Reshaping a nanobody against a DapH/DapD/GlmU-related protein

The target is a DapH/DapD/GlmU-related protein from Gammaproteobacteria.

Target sequence: MLVKIFNKIVKPLIFTIKLAIRYKDPRFVFCCVITRNLPLSTKIPHPVGIVIGKENGVSIGERCTIMQNVTIGVKNLGDKNGPTIGDDVFIGANAVIVGDIIVGNNVKISANSFVDFNVPENSVVKSSNSIIIK

Starting nanobody, numbered sequentially along the chain: EVQLVESGGGLVQPGGSLRLSCAASGYTGRIAYTGWYRQAPGKGREFVAAIRSRGSTNYADSVKGRFTISRDNSKNTVYLQMNSLRAEDTAVYYCAAKTFSGDGGRYWGQGTQVTVSS

Structure prediction before any mutation:
């Protein structure tokens, strides 16, 4: 009982409590699900709706920026490896980054991108839109 | 380009130990991920263990607690310490690496045979 409560409830909260103290923002606890430590250099301007899974399955490099409503995790339940994200990556709002993939250094991921493929360094991932004028 | 060479395979009794090595050469400064995979006859390759450039490690459930992955950065070498070996651990073990540059594809070694037999 107590060990299961600690592992399922208390331990995941520790990560978000640390972030709430670090950034002086309680929204990390109330509005995010982050089950891992983040580099001290991480910028999170709007800590709302961010989901970063698996403590050892996801790696995030230095000086990254993570906007609101970003999901970073394994692609399928039971997978051991999720994304390995390099340094100086910008992750736009509502982006979804999943799978055993590499996101290279100095990548910019535009808002609303779905990324389940490897991204070479110094690249920009864009989402597409169309306009139908009547 | 990264080149990977495995060594340390062999024949061992059940309950025994082996240490596999994966030496990397060439374009090694950008390795993001080094892992071990294995392939038994007639089966697909399966994940065994991985170590990321920042030091975090992952293991397949079947080897957790028996196998340990580690790295010596001065030698560009990743190790897999395999303890309490069982017959089902018999396979060709492959080292694999991913880099932050290029297309993010996986580089493979040639493999080293591990046979656990009484």
């Amino acid at each position: 009982m107590l060990v299961k409560i600690f592992n399922k409830i208390v331990k995941p909260l520790i990560f978000t409590i640390k972030l709430a103290i670090r950034y002086k923002d309680p929204r990390f606890v109330f509005c995010c699900v982050i089950t891992r430590n983040l580099p001290l250099s991480t910028k999170i301007p709007h800590p709302v709706g961010i989901v970063i899974g698996k403590e050892n399955g996801v790696s995030i490099g230095e000086r990254c920026t993570i906007m609101q409503n970003v999901t970073i995790g394994v692609k399928n339940l039971g997978d051991k490896n999720g994304p390995t994200i390099g340094d100086d990556v910008f992750i736009g709002a509502n982006a979804v980054i999943v799978g055993d993939i590499i996101v290279g250094n100095n990548v910019k991921i535009s808002a609303n991108s779905f990324v389940d493929f490897n991204v070479p360094e110094n690249s920009v991932v864009k989402s597409s839109n169309s306009i139908i004028i009547k | 380009e990264v080149q990977l060479v495995e060594s340390g395979g062999g024949l061992v009794q059940p309950g025994g130990s082996l240490r596999l090595s994966c030496a990397a050469s060439g374009y090694t400064g950008r390795i993001a991920y080094t892992g071990w995979y294995r392939q038994a006859p007639g089966k697909g390759r399966e994940f065994v263990a991985a170590i990321r450039s920042r030091g975090s490690t992952n293991y397949a459930d079947s080897v957790k607690g028996r196998f340990t992955i580690s790295r010596d950065n001065s030698k560009n070498t990743v190790y897999l310490q395999m303890n309490s070996l069982r017959a089902e651990d018999t396979a060709v073990y492959y080292c694999a690496a991913k880099t932050f540059s290029g297309d993010g594809g996986r580089y493979w070694g040639q493999g080293t045979q591990v046979t656990v037999s009484s």

Nothing here is measured in a lab: the structures and the effect of each replacement are all computed predictions.

The binder's Tyr59 grazes target Lys80, while its Lys98 lies against target Ile102 and holds target Asp100 through a salt bridge and a backbone hydrogen bond. Does Y59E+K98M make the binder stick better?

Prediction: No, binding is far worse than for the parent, meaning the best design so far. No reliable bound structure emerges. Losing the salt bridge is a plausible cause, though either replacement could be responsible.

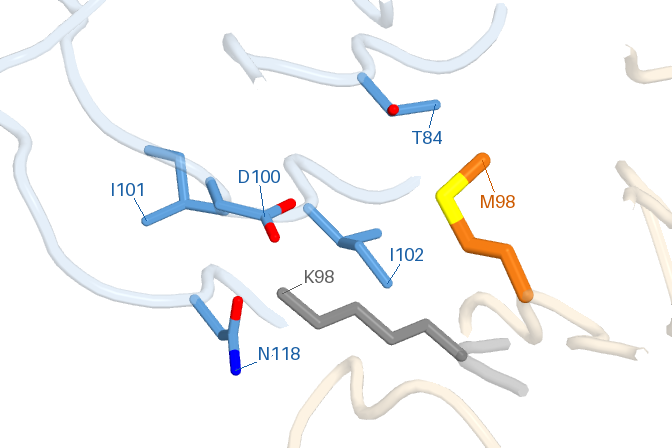
K98M near target Asp100 and Ile102, with the old side chain gray, the new one orange and target residues blue. These views use one predicted model apiece and draw its polar contacts as dashes; the discussion ignores those that don't recur across predictions.

The binder's Tyr33, in CDR1, rests against target Asn81. Is Y33V an upgrade?

Prediction: Yes, it's an upgrade, and this variant becomes the parent. The smaller valine makes no consistent contact with the target, so the contacts don't explain the gain.

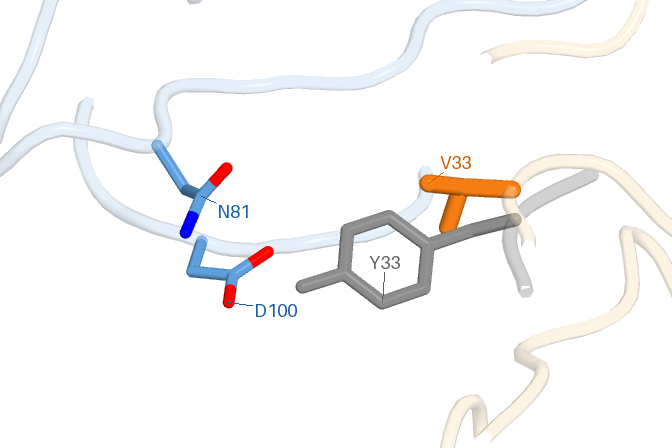
Y33V with target Asn81 and Asp100.

In CDR3, the binder's Lys98 pairs with target Asp100 and leans on target Ile102. Is binding better with K98W?

Prediction: No, it is much worse, and the binder cannot be placed with confidence. Tryptophan offers the aspartate no positive charge, and its rigid rings probably fit poorly where a flexible chain lay.

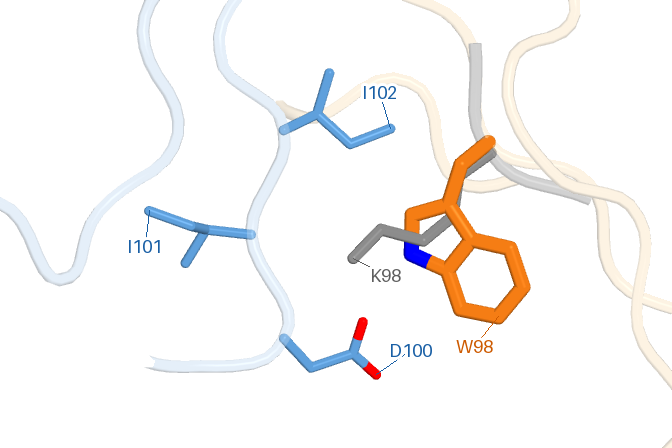
K98W beside target Asp100, Ile101 and Ile102.

The binder's Asn58, in CDR2, hydrogen-bonds to target Asn81 and the backbone of target Lys80. Its Thr99, in CDR3, only brushes target Ile102. Would binding suffer with N58E+T99W?

Prediction: Yes, badly, leaving no dependable complex to inspect. The longer, charged glutamate may disrupt the hydrogen bonds, or tryptophan may crowd CDR3. This variant cannot separate the two.

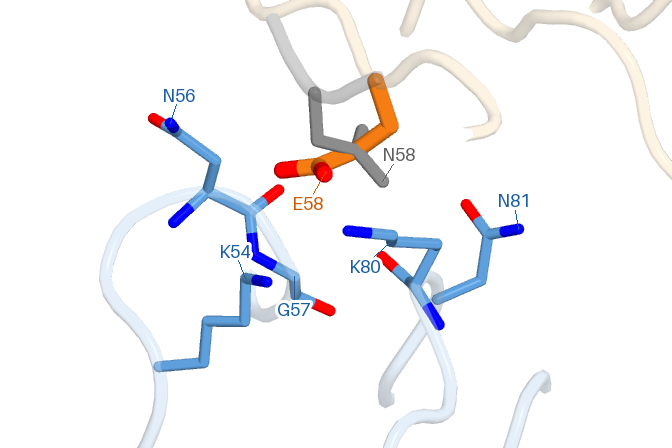
N58E among target Asn56, Lys80 and Asn81.

The binder's Arg52, in CDR2, lies along target Gly57 and Ser59, hydrogen-bonding to that glycine's backbone and to target Thr84. Its Tyr59 skims target Lys80. Does R52Q+Y59H bind more tightly or more loosely than the parent?

Prediction: Far more loosely, with no trustworthy binding arrangement. The arginine has more contacts to lose, which makes its replacement the likelier cause, but the histidine may contribute.

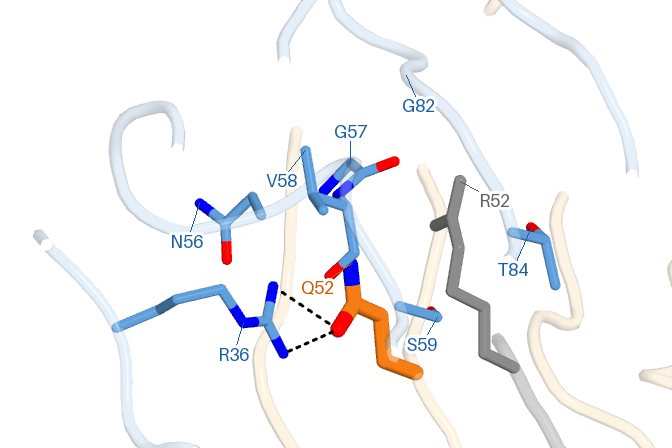
R52Q near target Gly57, Ser59 and Thr84.

R52N changes only the binder arginine that spans target Gly57 and Thr84. Does it help the binder stick?

Prediction: No, it makes binding far worse, and the binder's position becomes uncertain. Asparagine can form hydrogen bonds, but is probably too short to reach both partners.

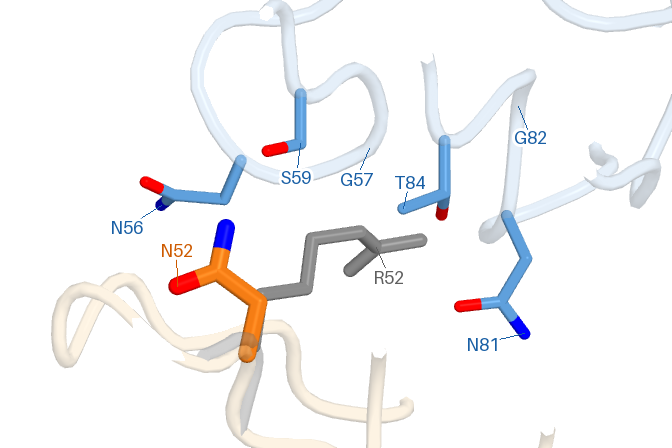
R52N overlaid on the parent's pose, with target Gly57, Ser59 and Thr84.

R52I puts a branched hydrocarbon where the binder's arginine lies along target Gly57 and Ser59. Is that an upgrade?

Prediction: No, it's a steep downgrade, without a convincing bound structure. Isoleucine's side chain cannot donate hydrogen bonds, which this polar patch appears to need.

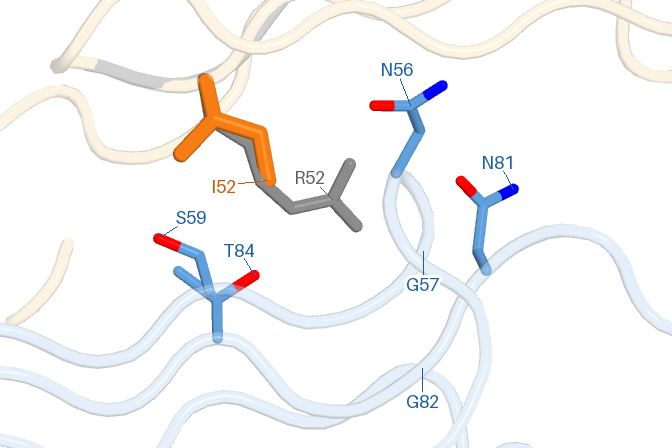
R52I superimposed on the parent's pose, beside target Gly57, Ser59 and Thr84.

The binder's Asn58 uses its compact amide to bond with target Asn81 and the backbone of target Lys80. Is binding better with N58Y?

Prediction: No, much worse. The new contacts cannot be read reliably, but tyrosine's large ring likely carries its hydroxyl too far out to replace those bonds.

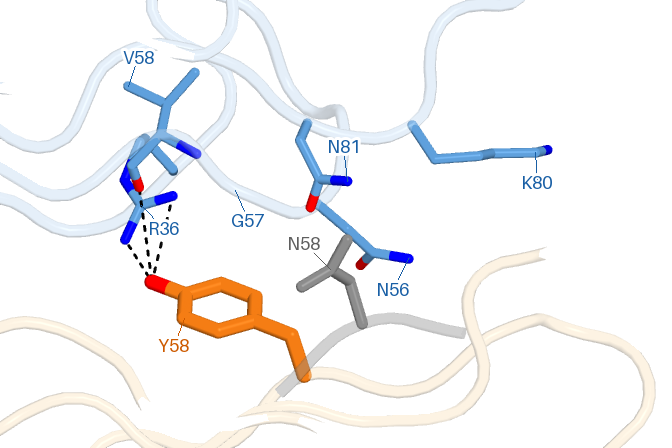
N58Y with target Asn56, Lys80 and Asn81.

The binder's Phe100, in CDR3, spreads its ring over target Thr84, Gly86 and Ile102. Would F100A hurt binding?

Prediction: Yes, severely, and no well-defined complex remains. A glycine leaves room for a ring to sit close to the target's backbone, and alanine's methyl group presumably leaves that surface uncovered.

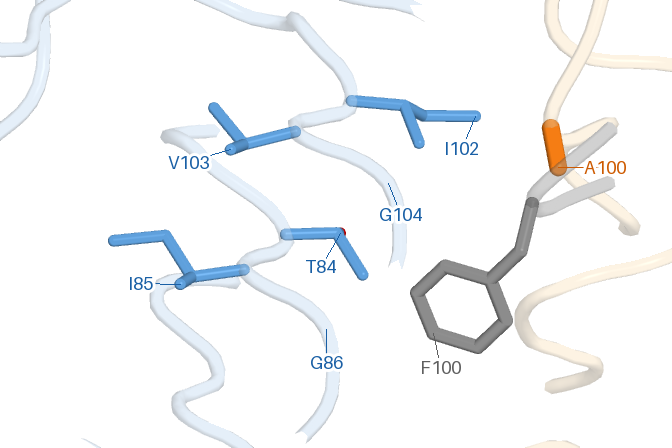
F100A facing target Thr84, Gly86 and Ile102.

The parent's Arg52 links the backbone of target Gly57 to target Thr84. Does R52Q on its own bind more tightly or more loosely?

Prediction: Far more loosely. Glutamine keeps the bond to target Gly57, and both touches and hydrogen-bonds to target Ser59, but loses the bond to target Thr84. Binder Asn58 also loses its bond to target Asn81, and binder Lys98 its bond to the backbone of target Asp100. Arginine's reach and charge may help seat the whole nanobody.

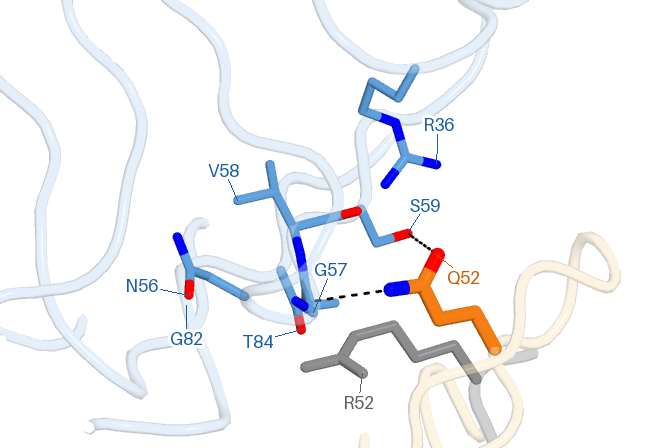
R52Q alongside target Gly57, Ser59 and Thr84.

The binder's Lys98 engages target Asp100 and Ile102, and its Thr99 lightly touches the same isoleucine. Does K98L+T99V improve the grip?

Prediction: No, binding is far worse, with no credible placement on the target. The two effects are entangled, but the result fits the idea that hydrophobic surface cannot stand in for the salt bridge.

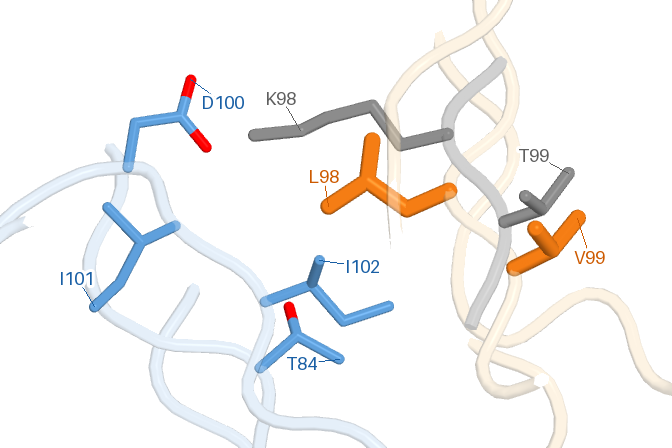
K98L+T99V near target Asp100 and Ile102.

The binder's Asn58 hydrogen-bonds to target Lys80 and Asn81, while its Phe100 covers target Thr84, Gly86 and Ile102. Is N58P+F100L an upgrade?

Prediction: No, it's a downgrade. Proline nestles against target Asn56 and Lys80 without the hydrogen bonds, and leucine reaches only target Gly86. Either loss could explain the drop, which comes despite a new salt bridge from binder Arg54 to target Asp87.

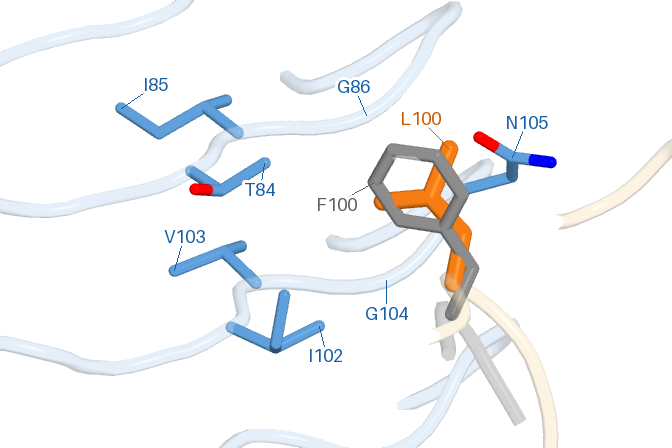
F100L with target Thr84, Gly86 and Ile102.

R52V puts a small, nonpolar side chain in place of the binder arginine that contacts target Gly57, Ser59 and Thr84. Does this variant bind better?

Prediction: No, much worse, and how it would dock is unclear. Valine has neither arginine's length nor its hydrogen-bond donors, so it probably falls short for the same reason as isoleucine.

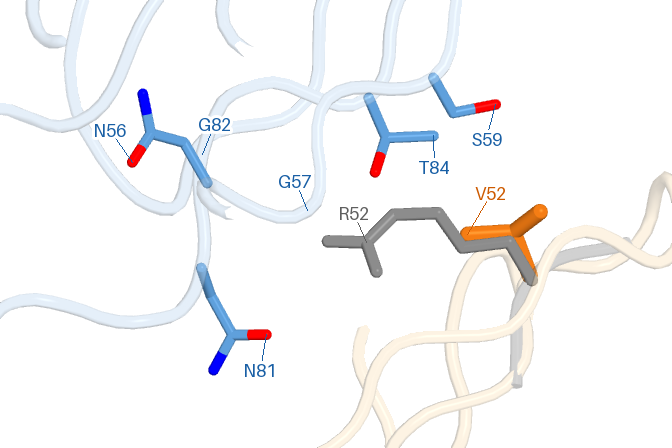
R52V beside target Gly57, Ser59 and Thr84.

In CDR2, the binder's Ala50 just reaches target Asn81, and its Asn58 bonds to that residue and the backbone of target Lys80. Would binding suffer with A50T+N58T?

Prediction: No, it would actually improve, and both replacements join the parent. Each threonine hydrogen-bonds to target Asn81. Binder Thr58 gives up the backbone bond but fits against target Asn56 and Lys80. Small polar side chains seem to suit this spot, though neither replacement can take the credit alone.

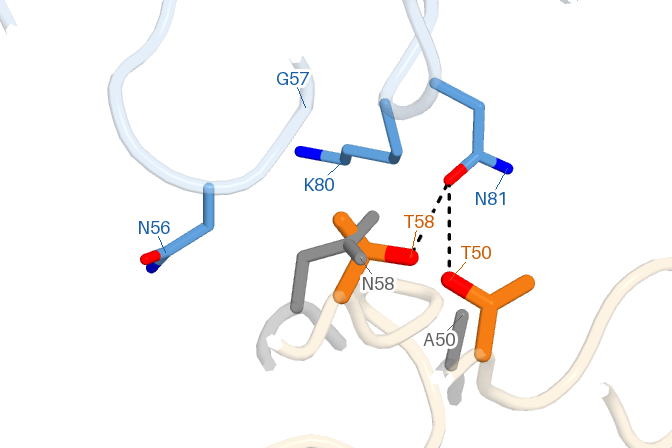
A50T+N58T with target Asn56, Lys80 and Asn81.

The binder's Lys98 still holds the side chain and backbone of target Asp100 and rests on target Ile102. Does K98R bind more tightly or more loosely?

Prediction: More tightly, making it the new parent. Arginine keeps those contacts and adds a hydrogen bond to target Asn118, likely because its broad, charged tip offers more donors. Elsewhere, binder Arg30 switches its salt bridge from target Glu121 to Asp87, binder Arg52 gains a hydrogen bond to target Asn81, and binder Phe100 now touches target Ile85.

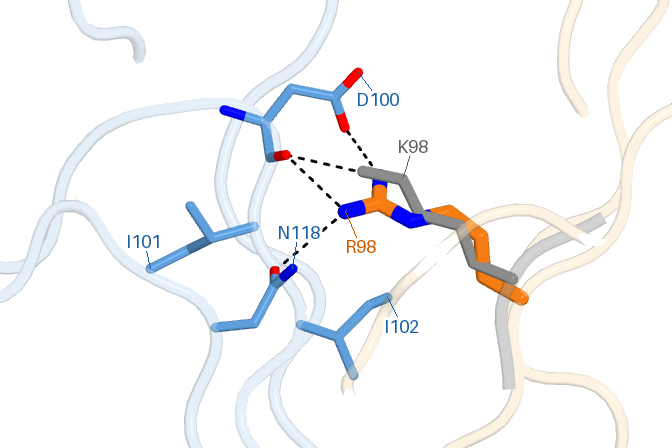
K98R among target Asp100, Ile102 and Asn118.

The binder's Arg98 now contacts target Asp100, Ile102 and Asn118. Does R98N make the binder stick better?

Prediction: No, it makes binding worse. Asparagine retains only the contact with target Ile102, although binder Gly104 picks up a backbone hydrogen bond with target Asn118. Binder Arg30 returns from target Asp87 to Glu121, binder Arg52 loses its bond to target Asn81, and binder Phe100 loses touch with target Gly104. The short, neutral side chain's inability to hold target Asp100 is the likely cause.

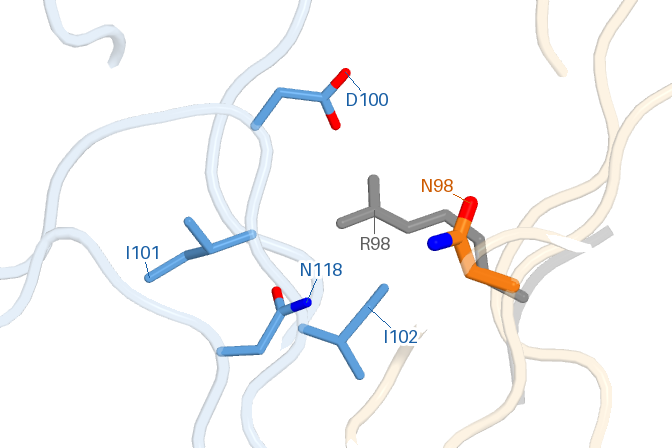
R98N among target Asp100, Ile102 and Asn118.

The best design overall carries Y33V+A50T+N58T+K98R. It is predicted to bind far better than the starting nanobody, and its interface is modelled with confidence.

Final sequence: EVQLVESGGGLVQPGGSLRLSCAASGYTGRIAVTGWYRQAPGKGREFVATIRSRGSTTYADSVKGRFTISRDNSKNTVYLQMNSLRAEDTAVYYCAARTFSGDGGRYWGQGTQVTVSS

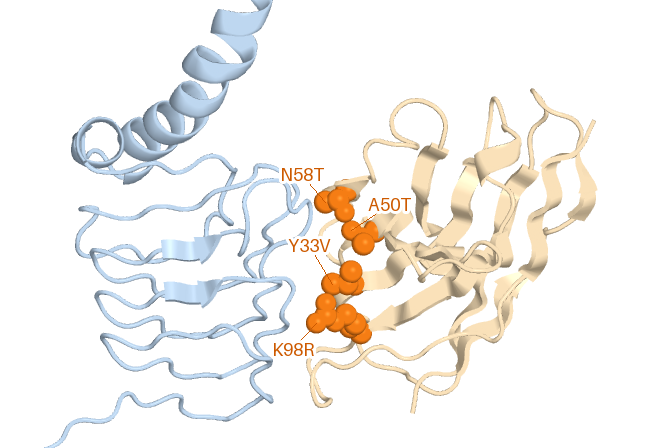
The whole final complex, with the target pale blue, the binder pale orange and the side chains that differ from the start as orange spheres.

Against these target loops, the predictions favor a binder anchored by its Arg52, Arg98 and Phe100. Position 52 calls for arginine's long reach, lying along target Gly57 and Ser59 and bonding to target Asn81, Thr84 and the Gly82 backbone. Position 98 calls for a positive charge facing target Asp100, with arginine ahead of lysine. Position 100 suits a broad aromatic ring over target Thr84, Gly86 and Ile102.

Around those anchors, the predictions favor compact binder side chains: threonines at 50 and 58, taken together, to bond with target Asn81, and valine at 33, which touches target Thr84 in the final model. They disfavor shortening the binder's Arg52, removing the charge at 98, trimming the ring at 100 or putting a bulky residue at 58.